Designing a minibinder against homeodomain transcription factor HD2

The starting design is a 68-residue minibinder that rests its first two helices, and the loop between them, against a largely helical site on homeodomain transcription factor HD2.

Target sequence: MNTGTHSHRAEHCARIRTALLNLHRTLVELERREYEKVYGQQSAGDFLQVMAFDDSMKWLEPLSRLIVMLDEALDQEGELELTPTVVVARAKELLKLDRASTDAFATRYLHHFDNSADLAVDHAALLKLIGSVA

Starting design: SSEEIKAKFLEETFQGIIEMLLQGKIVLETAVKLSQIIKDEVESMPVEDIPYDPPYYLDKAIEELKRQ

A model of the two together, with the target as the first chain:
Amino acid sequence: MNTGTHSHRAEHCARIRTALLNLHRTLVELERREYEKVYGQQSAGDFLQVMAFDDSMKWLEPLSRLIVMLDEALDQEGELELTPTVVVARAKELLKLDRASTDAFATRYLHHFDNSADLAVDHAALLKLIGSVA
Amino acid sequence: SSEEIKAKFLEETFQGIIEMLLQGKIVLETAVKLSQIIKDEVESMPVEDIPYDPPYYLDKAIEELKRQ
């Protein structure tokens, strides 16, 4: 096991984590915007209550879970079950643009991808990082 | 009043949580878990134990959540 290679891959995966967080933030903003079109403006604190209890936000859970798992994998050494590279591969699979899928995440993600330039930019930046293997 | 002090502390802390989420510092799952943990803790505290510094308290709660 090469120590230099491990550190370089970990740093690469850390940059991917940042891009995933940016993409996640954009999705939260898009969902906040759509919610406010229907129900009116919400304070930041009131929107937290919506996020905790509204089923329309649950579709984001697979992405937020993967980001937490990546954060944990990057903070830990010697864990055998999940490495940062494995978690990144799972995130890439989750975020593929599968127009035939009926999965809740895939369907809602595509909706936002087709309707937001900001998300399309975040998506492209993420895929560029993932494709630029260290 | 003790209820007023707790409500103000919770309001400030929850605003901090959503600001972190919208800044891309935490994800939705983390924000929801933090809000539940913090609400339960603050509601069970004697008022004299309520922290003075909500941002510092929030940072510590995040660190504790990560250790789980």

From binder helix 1, F14 and I17 touch target L48, I18 meets target A44 and F47, L21 lies against target V28 and M51, and L22 reaches target E29. Binder loop residue V27 sits against target H24, S64 and I67. From helix 2, L28 and V32 gather around target M51, while S35 touches target L48. All structures and effects on binding described here are computed rather than measured. Each design is compared with its parent, the best design up to that point.

1. Q: Would L28I leave the binder holding the target any differently from the parent? A: Yes, far more strongly, by prediction. In helix 2, leucine touches target M51, M57 and L60. Isoleucine keeps the backbone hydrogen bond to target H24 and trades M57 for packing against target H24 and V28. Its branch near the backbone may fit this mostly nonpolar patch better. Binder E11 and F14 also gain contact with target A44. This design becomes the parent.

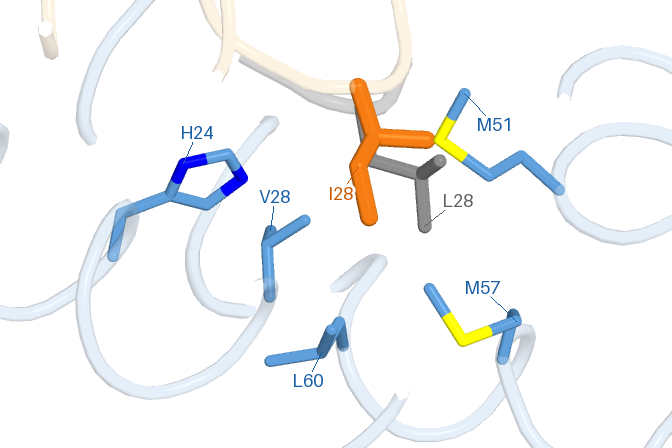
L28I among target H24, V28, M51, M57 and L60, with the old side chain gray, the new one orange and target residues blue. Only one of the repeated predictions is pictured each time, with dashes for its possible hydrogen bonds; the discussion ignores those that don't recur across predictions.

2. Q: Would you expect E11D to help this binder engage the target? A: No, it is predicted to hinder engagement. Binder E11, in helix 1, rests on target A44 and hydrogen-bonds to the backbone of A44 and G45, where a target helix begins. Aspartate only grazes that spot. It has the same charge but is one carbon shorter, so reach probably matters.

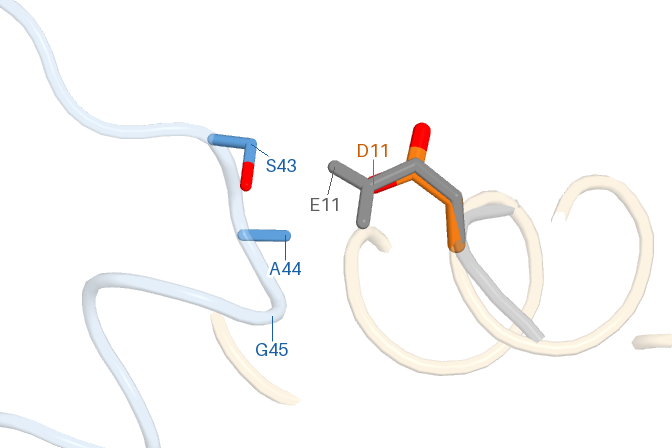
E11D beside target S43, A44 and G45.

3. Q: Consider F14I with S35A. Does the pair raise, lower or preserve binding? A: It lowers predicted binding sharply. Binder position 14 keeps target A44 and L48 but loses G45, while position 35 still touches target L48. Binder E11 loses its hydrogen bonds and packing. Removing the ring may unsettle that corner, though neither edit is tested alone.

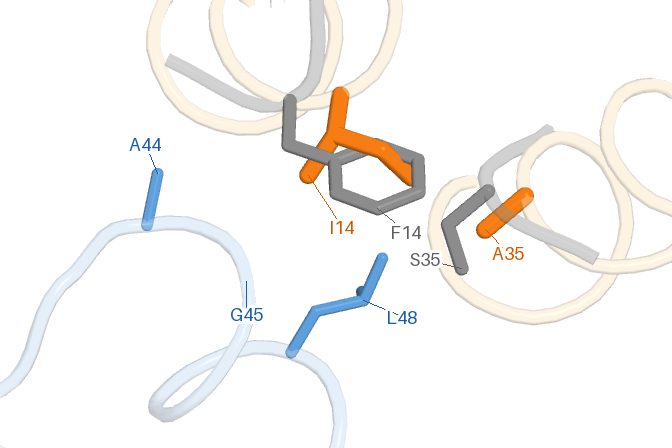
F14I and S35A with target A44, G45 and L48.

4. Q: Should V27T with I28F be avoided? A: Yes, modelled binding drops steeply. Binder position 27 leaves target H24, S64 and I67 for R65 and V68. The new ring at 28 spreads toward target M57, E61 and S64, and both it and binder L21 lose target V28. Gains elsewhere, including a salt bridge from binder E19 to target R25, do not compensate. The added polarity, the added bulk or both may spoil the fit.

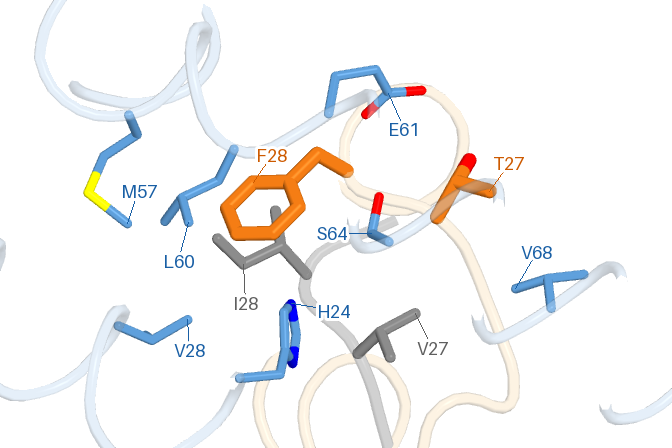
V27T and I28F among target H24, V28, M57, L60, E61, S64 and V68.

5. Q: Is the design with F14T and Q23E expected to keep, gain or lose binding? A: It is likely to lose a great deal. Small, polar threonine keeps target A44 but gives up G45 and L48, and binder E11 again loses its hold. Binder position 23, late in helix 1, goes from brushing target R25 to making a backbone hydrogen bond with it. The lost packing plausibly outweighs that bond, but the two effects are not separated.

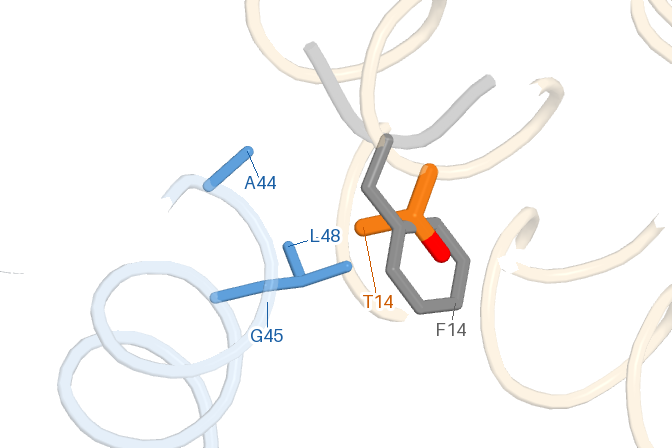
F14T with target A44, G45 and L48.

6. Q: Do I17L and E29W leave affinity intact? A: No, predicted affinity falls greatly. Binder position 17 settles more closely on target L48. In helix 2, binder E29 only skims target S64, R65 and V68, whereas tryptophan lies against E61, S64 and R65, with a backbone hydrogen bond to S64. Binder E11 stops packing against target A44. The contacts mostly grow, so they do not readily explain the fall.

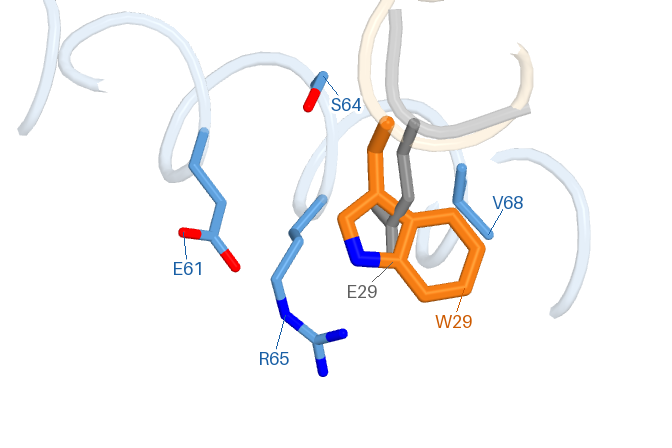
E29W beside target E61, S64, R65 and V68.

7. Q: Would E11R with I18E make the binder bind any differently from the parent? A: Yes, far more weakly in the model. Arginine finds no lasting contact to replace the E11 hydrogen bonds. Binder position 18 exchanges packing on target A44 and L48 for a salt bridge to R32 and a hydrogen bond to the G45 backbone. Binder F14 and V32 lose contacts too. The new polar links seem a poor substitute for what the pair removes.

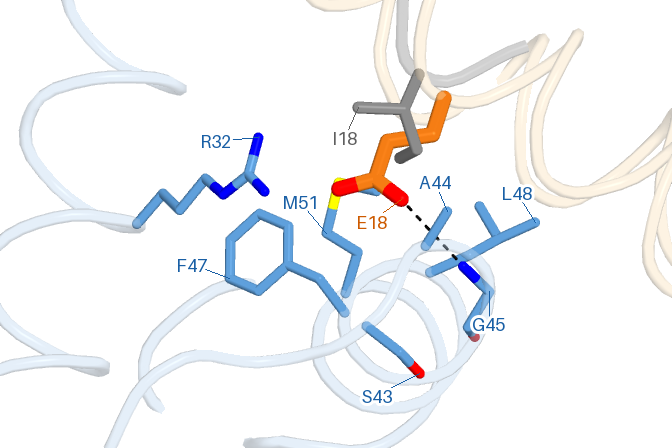
I18E near target R32, A44, G45, F47 and L48.

8. Q: Would you expect F14V with I18L to help engagement? A: No, it is predicted to hinder it badly. Valine loses target G45, leucine shifts from target L48 to F47 while keeping A44, and binder E11 loses its bonds. Binder I17 gains packing on target L48, without rescuing the design. Both edits remain hydrophobic, which suggests that size and shape matter here too.

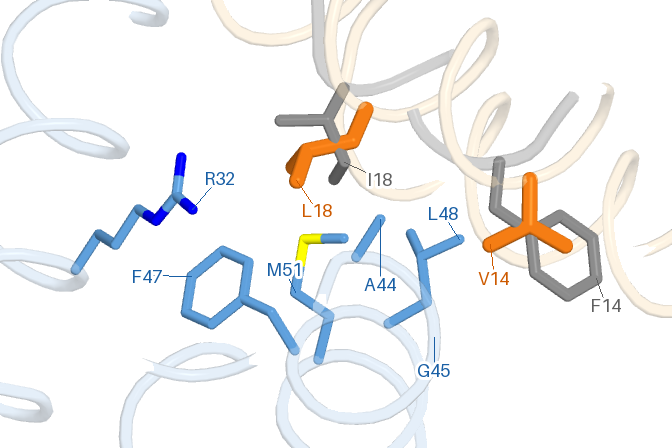
F14V and I18L near target A44, G45, F47 and L48.

9. Q: Consider F14L. Does it raise, lower or preserve binding? A: It lowers computed binding. Leucine retains target L48 but not A44 or G45, and binder E11 loses its grip on those same residues. Since this edit stands alone, it supports the idea that the phenylalanine ring both covers the patch and helps position E11.

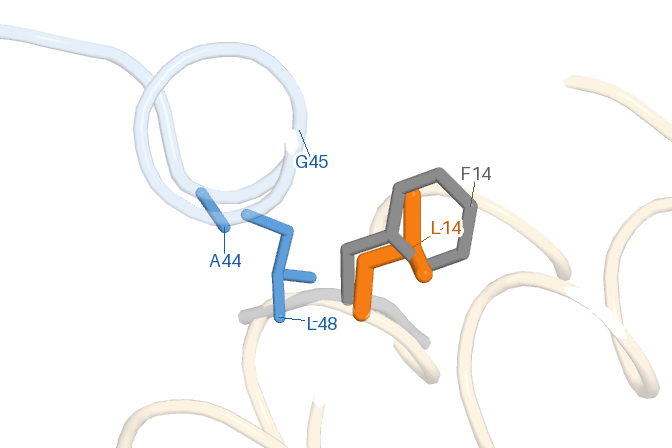
F14L with target A44, G45 and L48.

10. Q: Should E11N be avoided? A: Yes, predicted binding drops heavily. Asparagine only brushes target A44 and G45, where glutamate makes hydrogen bonds. The first turn of a helix exposes backbone NH groups that welcome a negative charge, and a shorter, neutral side chain probably serves them poorly.

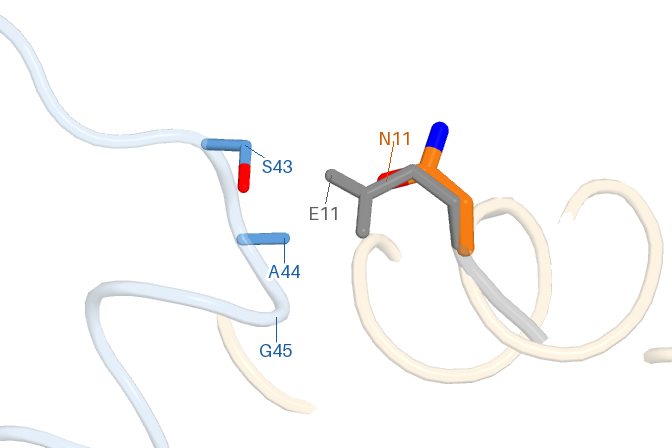
E11N beside target S43, A44 and G45.

11. Q: Is the design with E11I and Q15I expected to keep, gain or lose binding? A: A large loss is expected. Isoleucine at binder position 11 has no side-chain hydrogen-bonding group and makes no stable contact. One turn along helix 1, position 15 loosens its contact with target A44. The binder shifts, with F14 leaving target A44 and G45 and V32 leaving target M51, so the damage appears to spread beyond the edited sites.

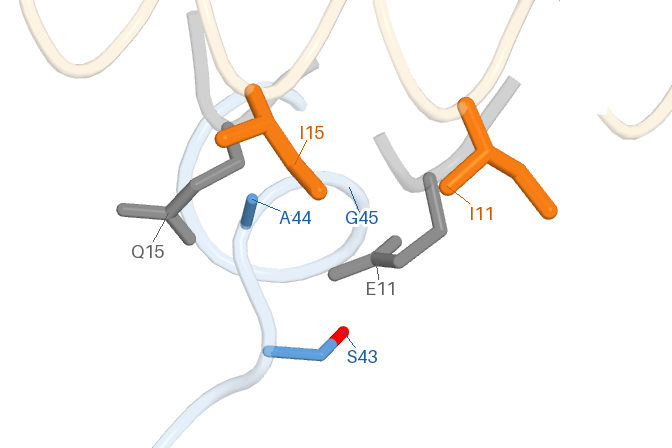
E11I and Q15I beside target S43, A44 and G45.

12. Q: Do E19D and L58I leave affinity unchanged? A: No, predicted affinity increases. Neither binder position 19, in helix 1, nor 58, in helix 3, contacts the target consistently before or after. Binder I28 even loses its backbone hydrogen bond to target H24. The contacts do not explain the gain, and neither edit can be credited alone. Both carry forward in the new parent.

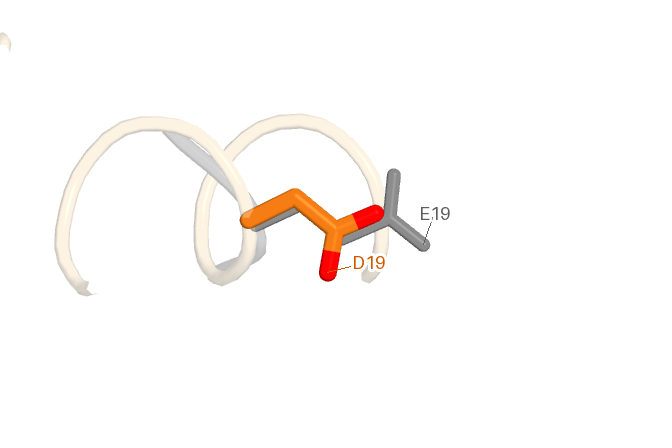
E19D, with no target residue near enough to be drawn.

13. Q: Would E11S with E29Y change binding relative to the parent? A: Yes, modelled binding is much weaker. Serine only skims target A44 and seems too short to replace the glutamate's bonds. Binder E29 hydrogen-bonds to target S64 in this parent, while tyrosine makes a backbone hydrogen bond there and leans on target V68. Binder I28 regains its bond to target H24. The result fits earlier losses at position 11, though tyrosine may contribute.

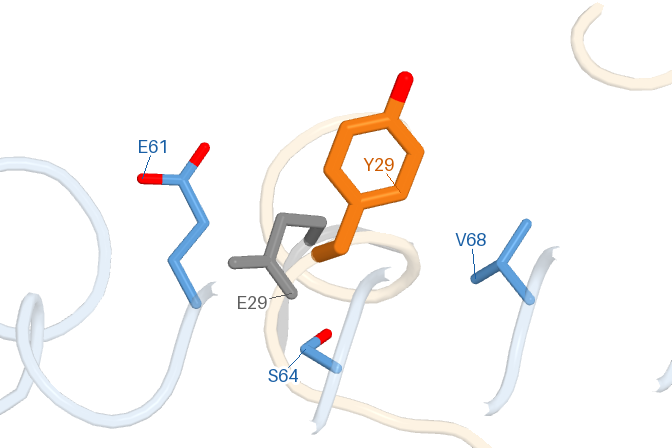
E29Y beside target E61, S64 and V68.

14. Q: Would you expect L22S with P51V to help engagement? A: Yes, it is predicted to help. Serine keeps the backbone hydrogen bond to target R25 and drops leucine's contact with target E29. A small polar residue may suit those charged neighbors better. Binder loop position 51 makes no lasting target contact as either residue but could act indirectly, so the credit remains unassigned. This design becomes the parent.

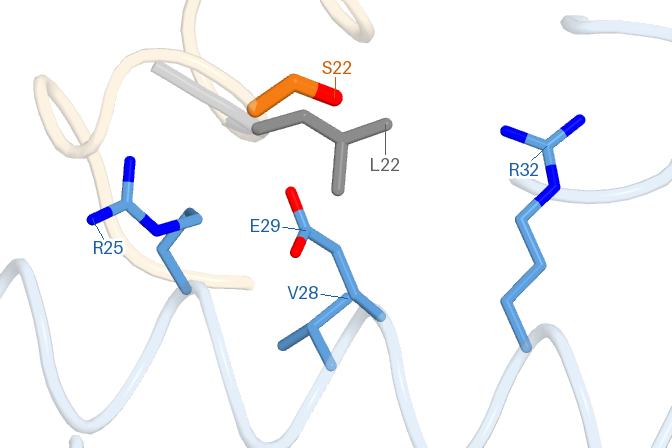
L22S near target R25, V28, E29 and R32.

15. Q: Consider E11N on this parent. Does it raise, lower or preserve binding? A: It lowers predicted binding. The hydrogen bonds to target A44 and G45 disappear, leaving a faint touch on A44. The penalty is milder than in design 10, but glutamate's reach and charge still appear useful.

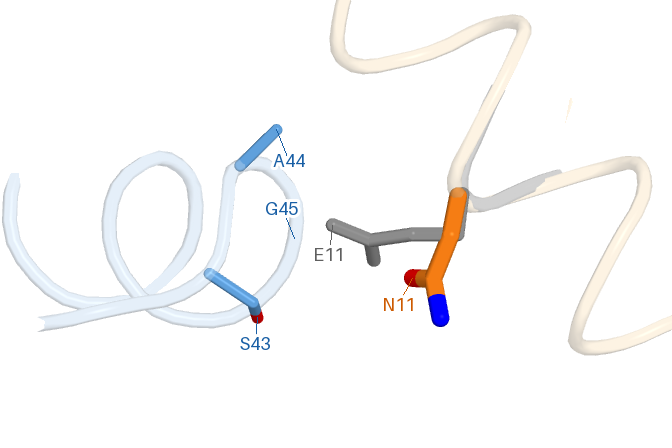
E11N beside target S43, A44 and G45.

16. Q: Should K25E be avoided? A: Not necessarily, as computed binding is about the same. This binder loop position has no persistent target contact with either charge. Binder E29 loses its hydrogen bond to target S64, apparently at little cost. The parent is retained.

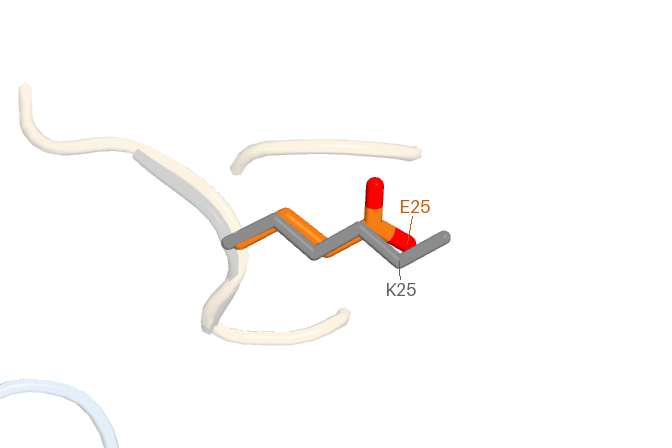
K25E, with no target residue near enough to be drawn.

The best overall is design 14, which carries E19D, L22S, L28I, P51V and L58I and is predicted to bind far better than the start, with a confidently modelled interface.

Final design: SSEEIKAKFLEETFQGIIDMLSQGKIVIETAVKLSQIIKDEVESMPVEDIVYDPPYYIDKAIEELKRQ

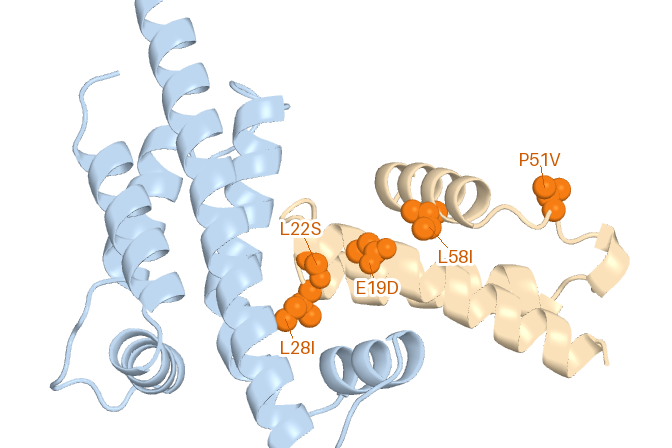
The final complex, with the target pale blue, the binder pale orange and side chains that differ from the start as orange spheres.

The predictions favor a binder that holds two neighboring patches. At the helix beginning with target A44 and G45, they favor glutamate at binder position 11, long enough to bond to the backbone, and phenylalanine at 14, spanning target A44, G45 and L48. Binder Q15, I18 and S35 add packing nearby, though their replacements are only tested in pairs. At the patch formed by target H24, V28, M51 and L60, they strongly favor isoleucine over leucine at binder position 28, flanked by nonpolar L21, V27 and V32. Serine suffices at binder position 22, where the bond to target R25 involves the backbone.

The predictions disfavor shortening binder E11 or removing its negative charge, and replacing F14 with smaller side chains. They also disfavor the pairs that put a charge at binder position 18 or an aromatic ring at 28 or 29, even when new contacts form. Above all, they favor keeping binder E11 and F14 seated together, with compact, branched I28 on the adjoining patch.